# Designing a minibinder against a Shewanella histidine kinase

The target, a histidine kinase from Shewanella or possibly one domain of it: MDKAKILVIDDDPVCTGVLLAILGDDYEVASANSGSGAIEVLTAMRPNLILLDITMPNINGYQVIKHLKSDNSTATIPVIVISSLVEESDKEFALKLGADDYLTKPIQPNAIQAMLDQYLAA

The starting binder, 69 residues long: MSFEERIIEALYELFKAGDFDGAMDLAESAAEVLARREPSDLPFPELVNPITIRLLRNGYRLYAERRRQ

Computed backbone of the complex, before any changes:
């Protein structure tokens, strides 16, 4: 059975490196660090789950959530926000836009693994 | 009130009305105005996106705070 495909949309190479180290043995991890890069990956493959950073300088992450959830071809893909923004209003806003869940940086390996188990079990 | 402060108040009203698409459009349009005021070698979208996110965050934070009062 093929590994589940995780798309990481984050322009921070430290964060994408950490995620690859945590997830790379068990999952097929792809990354994009720009809006055009994310679109190219999504046209070339369909991930089983998306990890998205909101605060990238070259992508409006909130618009990414809205677009993914408004397009029938991607609306069912779980979108987990991963963010350094820790206020409850930041989490509330992302969830209201359609994000499925929210994790704060720095990424805890057990937390991200539990999240993936939850959203990929269906 | 400054231009940015007026935009944040307008975003608050859009969030209060449930008009999230309108808030996204307003924030981006306002961010483009603010970005044109900054001298920079960065590509224009890289100037606009951080400002758009700041405006949306501040508008939604204001909505969340006032809803609790």
């Amino acid at each position: 059975m093929d590994k589940a495909k995780i798309l990481v949309i984050d322009d921070d190479p430290v964060c994408t490196g950490v995620l690859l180290a945590i997830l790379g043995d068990d999952y097929e991890v792809a990354s994009a660090n720009s809006g055009s890069g994310a679109i190219e990956v999504l046209t070339a493959m369909r991930p089983n789950l998306i990890l998205l950073d909101i605060t990238m300088p070259n992508i409006n992450g909130y618009q990414v959530i809205k677009h993914l959830k408004s397009d029938n071809s991607t609306a069912t893909i779980p979108v987990i926000v991963i963010s350094s923004l820790v206020e409850e209003s930041d989490k509330e806003f992302a969830l209201k836009l359609g994000a499925d869940d929210y994790l704060t940086k720095p990424i805890q390996p057990n937390a991200i693994q539990a999240m993936l188990d939850q959203y990929l079990a269906a | 009130m400054s231009f940015e402060e007026r935009i944040i108040e307008a975003l608050y009203e859009l969030f209060k009305a449930g008009d999230f698409d309108g808030a996204m459009d307003l924030a981006e349009s306002a961010a483009e105005v603010l970005a044109r005021r900054e001298p920079s070698d960065l590509p224009f979208p890289e100037l606009v996106n951080p400002i758009t996110i700041r405006l949306l965050r501040n508008g939604y934070r204001l909505y969340a705070e006032r809803r609790r009062q």

The binder's three helices meet a site made of helices and loops. On the target, Y62, F93 and L97 offer nonpolar surface, a loop around P57 offers backbone for hydrogen bonding, and K66, E87, D90 and E92 offer charges. All structures and binding effects here are computed rather than measured. Each variant is made from the best design so far and compared with it.

Variant 1. E46D+R57K+R67K is predicted to be very detrimental to binding. In the starting binder, E46 rests against target N58, while R57 and R67 form salt bridges with target D90 and E92. The variant has no reliable bound structure even though every charge is conserved, so side-chain length or shape may matter at one or more of these positions.

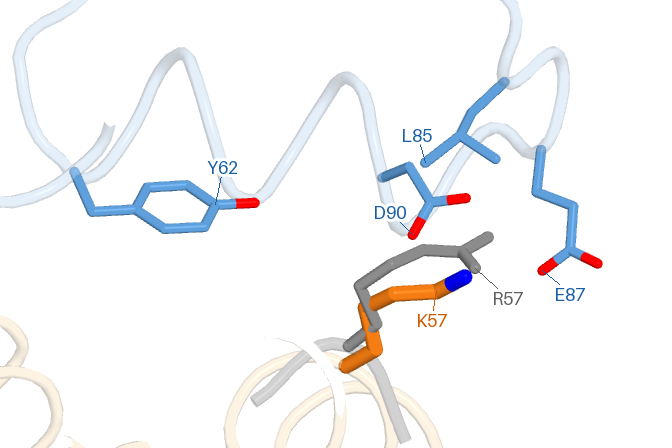
R57K near target Y62, L85, E87 and D90, with the old side chain gray, the new one orange and target residues blue. In every panel, a dashed line is a polar contact in that particular model; the text follows the consensus of the predictions, so the two can differ.

Variant 2. Due to F15L+E28W+R57N, the modelled interaction is severely undermined. Binder F15 originally lies against target F93, E28 has no steady partner, and R57 touches target Y62 and L85 besides pairing with D90. The new contacts are uncertain, and losing the arginine is only one possible cause.

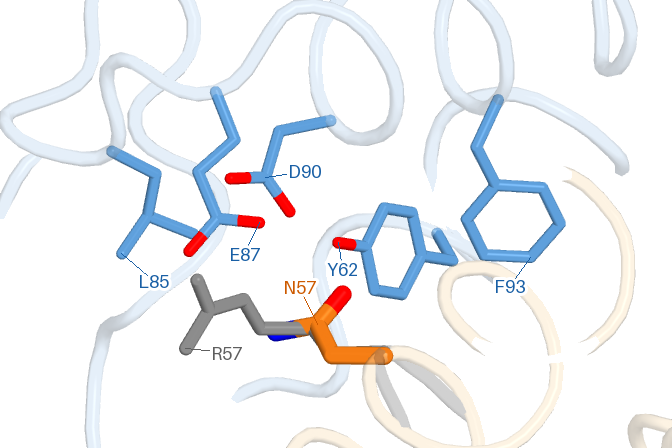
R57N, overlaid on the earlier pose, near target Y62, L85 and D90.

Variant 3. With E46H, predicted binding weakens sharply. The binder's glutamate sits against target N58, whereas the histidine version cannot be placed on the target with confidence. A mostly neutral ring may suit this loop less well than a flexible acid, though that contact hardly explains so large a loss.

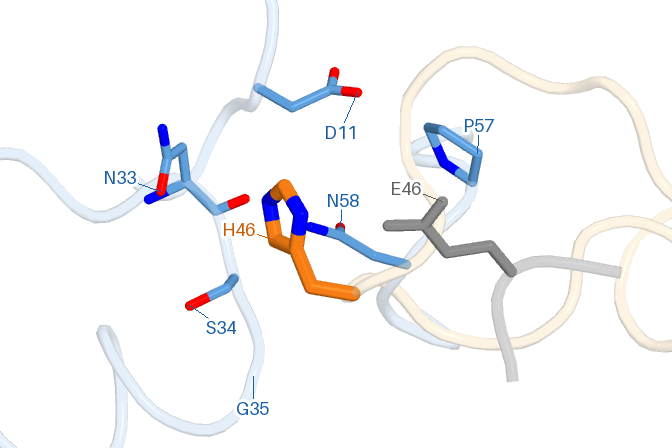
E46H, overlaid on the earlier pose, near target P57 and N58.

Variant 4. F20Y+L56F+R57E is expected to leave the binder holding the target far less tightly. Binder F20 and L56 both contact target F93, and both become bulkier, while R57E puts an acid where a base paired with target D90. Crowding and repulsion are plausible, but no dependable complex emerges to distinguish them.

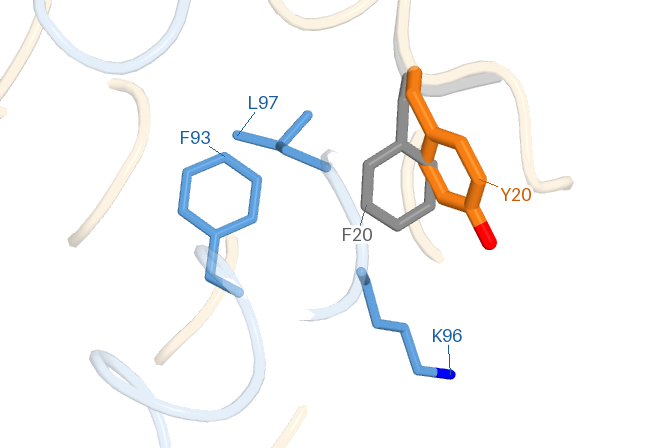
F20Y, overlaid on the earlier pose, near target F93, K96 and L97.

Variant 5. With I53Q in place, the binder falls far below the starting design in the predictions. Its isoleucine packs against target Y62, and with glutamine the binding arrangement becomes uncertain. A polar amide is probably costly to bury where a branched hydrocarbon meets an aromatic ring.

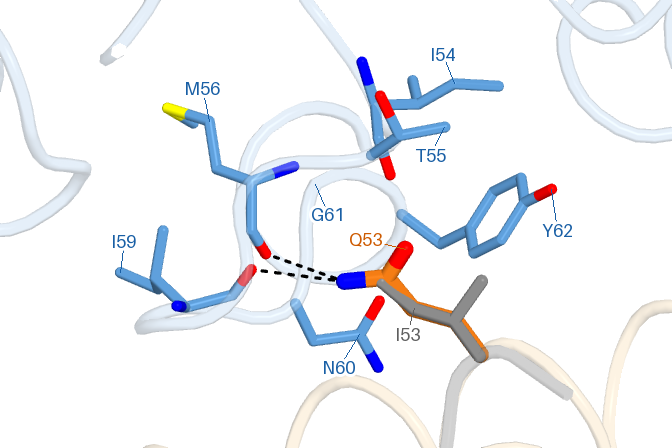
I53Q near target T55, N60 and Y62.

Variant 6. A64V is predicted to benefit binding. The alanine, on the binder's third helix, only grazes target S89, while valine packs against it. The added methyl groups appear to fill a small gap. This becomes the best design so far, and A64V is carried forward.

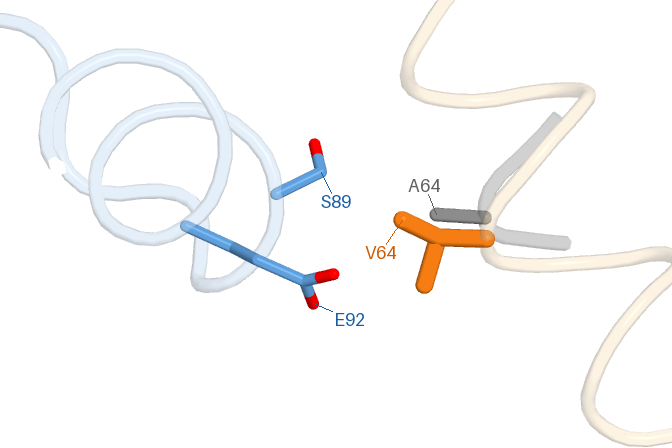
A64V near target S89 and E92.

Variant 7. Due to T52D, the computed interaction is badly undermined. Binder T52 makes only glancing contact with target N60, and the aspartate variant has no trustworthy placement. One possibility is that a charge this close to the interface loses water without gaining a partner.

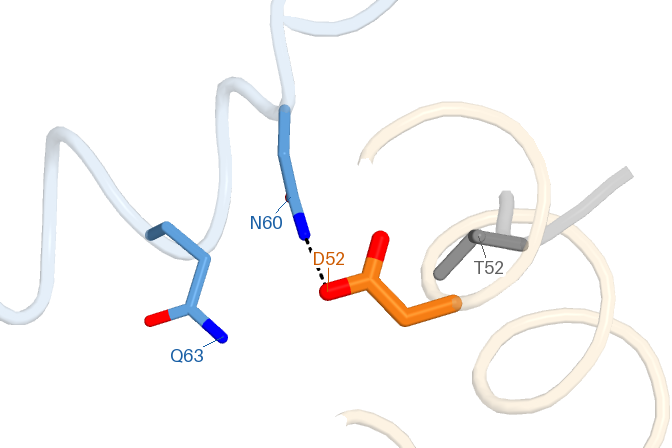
T52D near target N60 and Q63.

Variant 8. With I8V, modelled binding weakens. Neither side chain at this position in the binder's first helix touches the target steadily, so the contacts do not explain the result. Removing a carbon might loosen the binder's own packing.

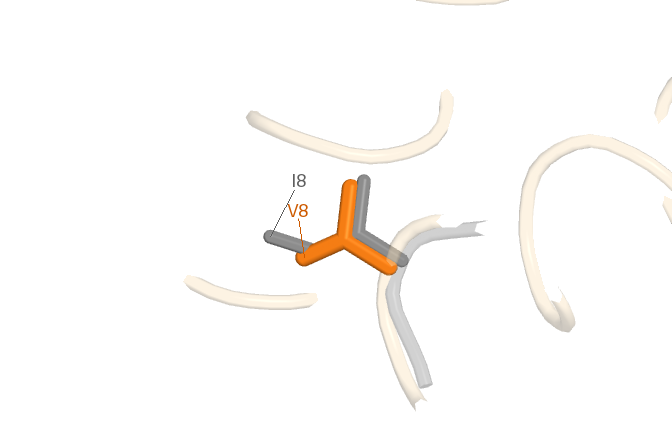
I8V, with no target residue close enough to draw.

Variant 9. R68D is expected to leave the binder attached less tightly. The arginine brushes target E88, whereas aspartate has no steady contact, and binder Y60 also loses its packing against target S89. An added negative charge may be unwelcome beside this acidic stretch of the target.

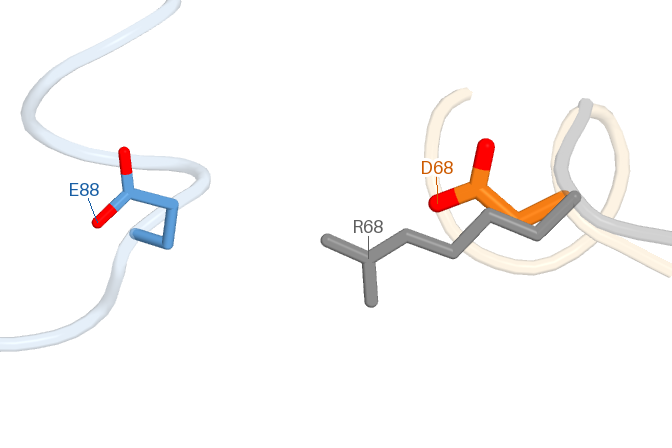
R68D near target E88.

Variant 10. With D21E in place, the binder is predicted to fall well short of the best design so far. Its D21 forms a salt bridge with target K66. Glutamate keeps the charge yet yields no convincing complex, which suggests that the shorter reach of aspartate matters.

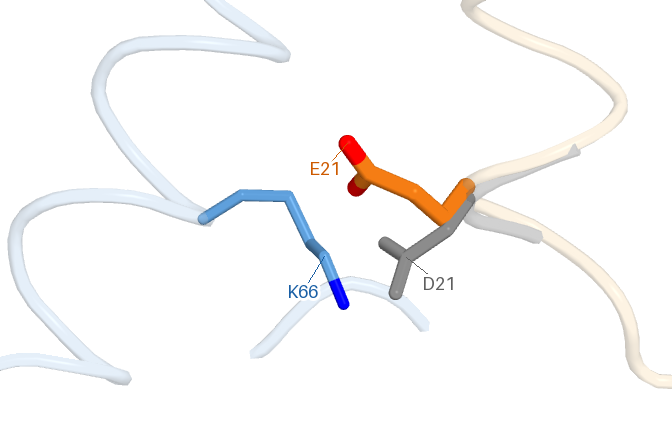
D21E, overlaid on the earlier pose, near target K66.

Variant 11. A10E+L42E+P50R is computed to be highly beneficial for binding. Binder P50 only skims target P57 beforehand, and positions 10 and 42 have no steady target contact. None of the new side chains has one either, but binder E46 now packs against target P57. The gain may be indirect, through the binder's shape or charge, and cannot be assigned to any one substitution. All three are carried forward alongside A64V.

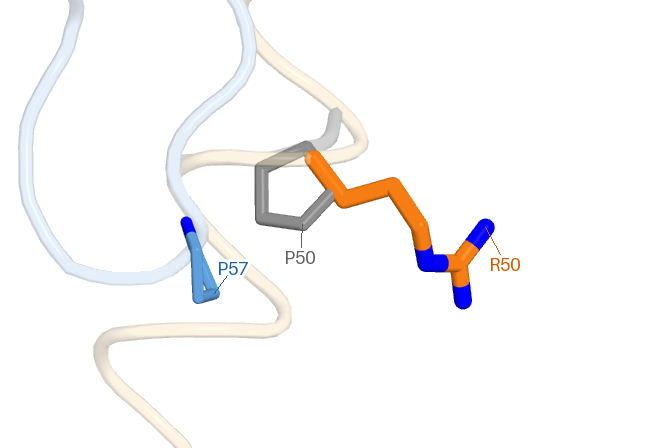
P50R near target P57.

Variant 12. Due to F15Y+M24F+R61L, the predicted interaction is greatly undermined. Binder position 15 still meets target F93, and F24 adds target K66 and L97 to methionine's partners, Y62 and Q63. However, R61L gives up the salt bridge to target E87, and binder Y60 slips off target S89. These losses may outweigh the broader packing.

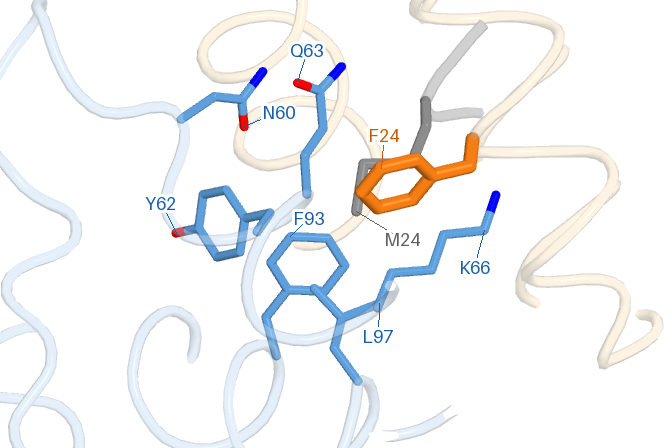
M24F near target Y62, Q63, K66 and L97.

Variant 13. With E46L+L56N+R61A, computed binding drops steeply. Binder position 46 shifts from target P57 to N58, N56 presents a polar amide to target F93 in place of leucine, and A61 cannot pair with target E87. That bridge also disappears in variant 12, which hints at its value, though neither variant isolates it.

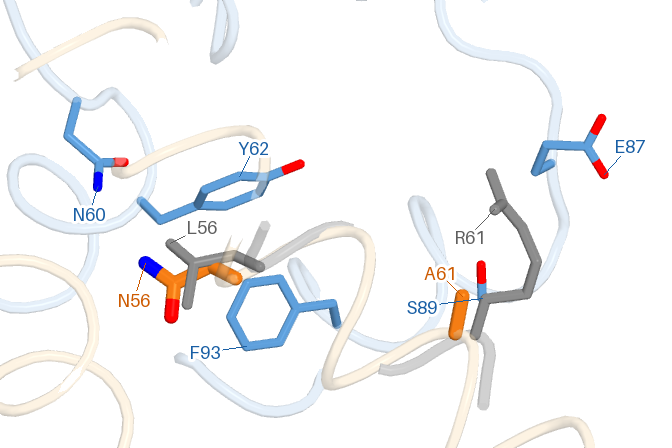
L56N and R61A near target E87, S89 and F93.

Variant 14. I51T is expected to leave binding about as tight as before. Neither residue contacts the target steadily. Elsewhere, binder N49 trades its contacts with target I59 for new ones with N58 and N60, and binder E28 gains a hydrogen bond to target Q63. The shifts seem to balance, and the substitution is not kept.

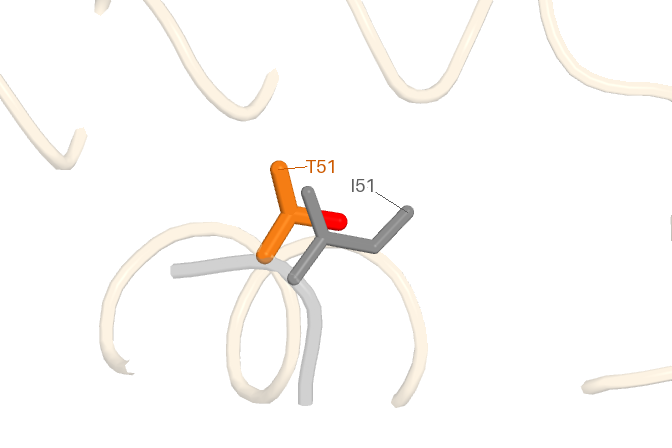
I51T, with no target residue close enough to draw.

Variant 15. With N49S+Y60S+R68N in place, the modelled binder greatly underperforms the best design so far. Its N49 normally hydrogen bonds to the backbone of target M56, I59 and N60, and its Y60 lies across target S89, E92 and F93; R68 has no steady partner. The serines are probably too short to do these jobs, although no reliable structure shows where they sit.

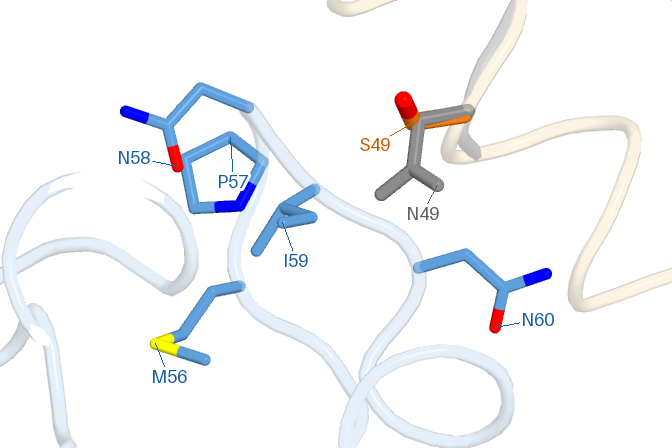
N49S, overlaid on the earlier pose, near target M56, P57, I59 and N60.

Variant 16. F15Y+F20D+R57M is predicted to be strongly detrimental to binding. F20D puts a charge where the binder's ring covered target F93, K96 and L97, and R57M removes the charge that paired with target D90. Either could be costly, but the bound arrangement is uncertain and the three substitutions cannot be separated.

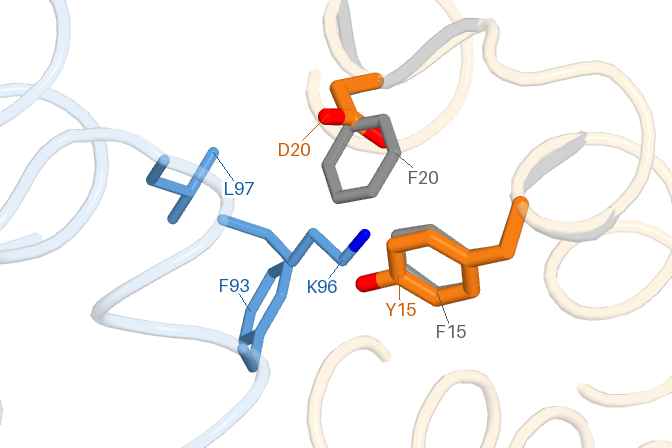
F20D and F15Y, overlaid on the earlier pose, near target F93, K96 and L97.

Variant 17. Due to M24F+E32R+V64A, the modelled interaction is undermined. Binder F24 extends its contacts to target K66, F93 and L97, while position 32 remains without a steady partner. Back at alanine, position 64 only grazes target S89 and E92, and binder Y60 loses its packing on S89. Undoing variant 6 plausibly accounts for some of the decline.

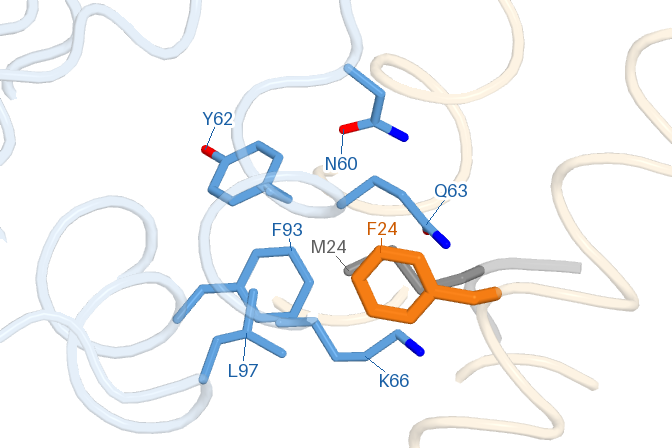
M24F near target Y62, Q63, K66, F93 and L97.

Variant 18. With V64L, predicted binding weakens greatly. Leucine reaches target E92 as well as S89, and binder E28 and L56 gain contacts with target Q63 and Y62. Yet binder Y60 leaves target S89, and binder N49 loses packing on target I59 and a hydrogen bond to the N60 backbone. The larger side chain may nudge the whole third helix out of position.

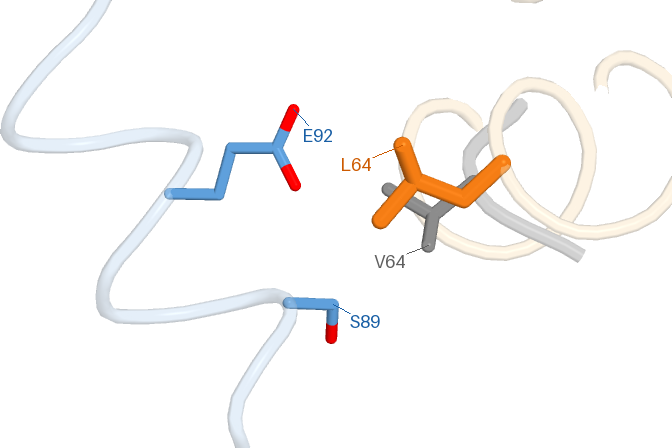
V64L near target S89 and E92.

Variant 19. F15Y+Y60F+R68K is expected to leave the binder holding the target about as tightly. Binder Y15 keeps the contact with target F93, and position 68 still has no steady partner. Binder F60 loses the hydrogen bond to target E92 but retains tyrosine's packing and adds target K96. Elsewhere, binder E28 and E46 gain contacts, while binder R67 nears the like charge of K96. The ring at 60 seems more important than its hydroxyl, though compensation is possible. These substitutions are not kept.

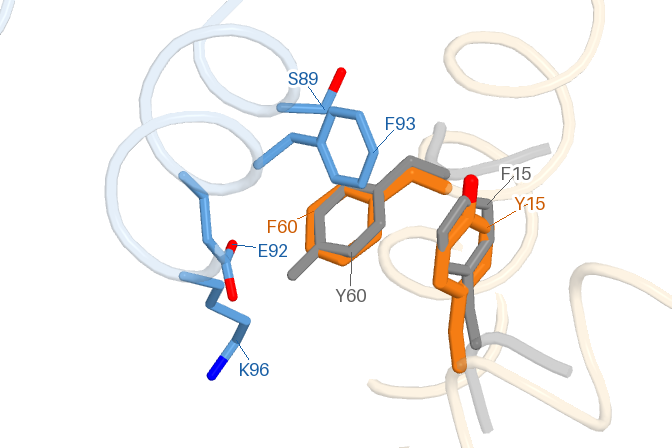
Y60F and F15Y near target S89, E92, F93 and K96.

The best design overall is variant 11, which carries A10E+L42E+P50R+A64V and is predicted to bind far better than the start, with a confidently modelled interface: MSFEERIIEELYELFKAGDFDGAMDLAESAAEVLARREPSDEPFPELVNRITIRLLRNGYRLYVERRRQ

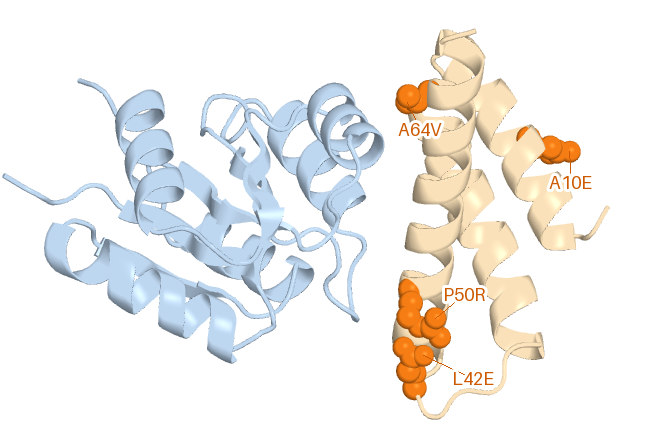
The final complex, with the target pale blue, the binder pale orange and side chains that differ from the start as orange spheres.

## What this target wants from a binder

The predictions favor nonpolar and aromatic side chains around target F93, supplied by binder F15, F20, L56 and Y60. Tyrosine at 15 and phenylalanine at 60 are tolerated together, alongside R68K. Binder M24 covers target Y62 and Q63, and both variants with phenylalanine there fare worse despite its wider contacts, although each has other substitutions. At the target's loop, the favored binder has N49 bonding to the backbone, E46 against P57, and a nonpolar I53 against T55 and N60.

The predictions also favor complementary charges: binder R57, R61 and R67 opposite target D90, E87 and E92, and the short acid D21 opposite target K66. Beside target S89, valine at binder position 64 does better than either alanine or leucine. Binder E10, E42 and R50 are favored as a group, although none touches the target steadily.

The clearest substitutions to avoid are those that lower predicted binding on their own: I8V, D21E, E46H, T52D, I53Q, V64L and R68D. Several look conservative, so similar chemistry is no guarantee of a similar fit. Every variant that replaces binder F20, N49, L56, R57 or R61 also fares far worse, but always with other substitutions present, so the importance of each remains an inference.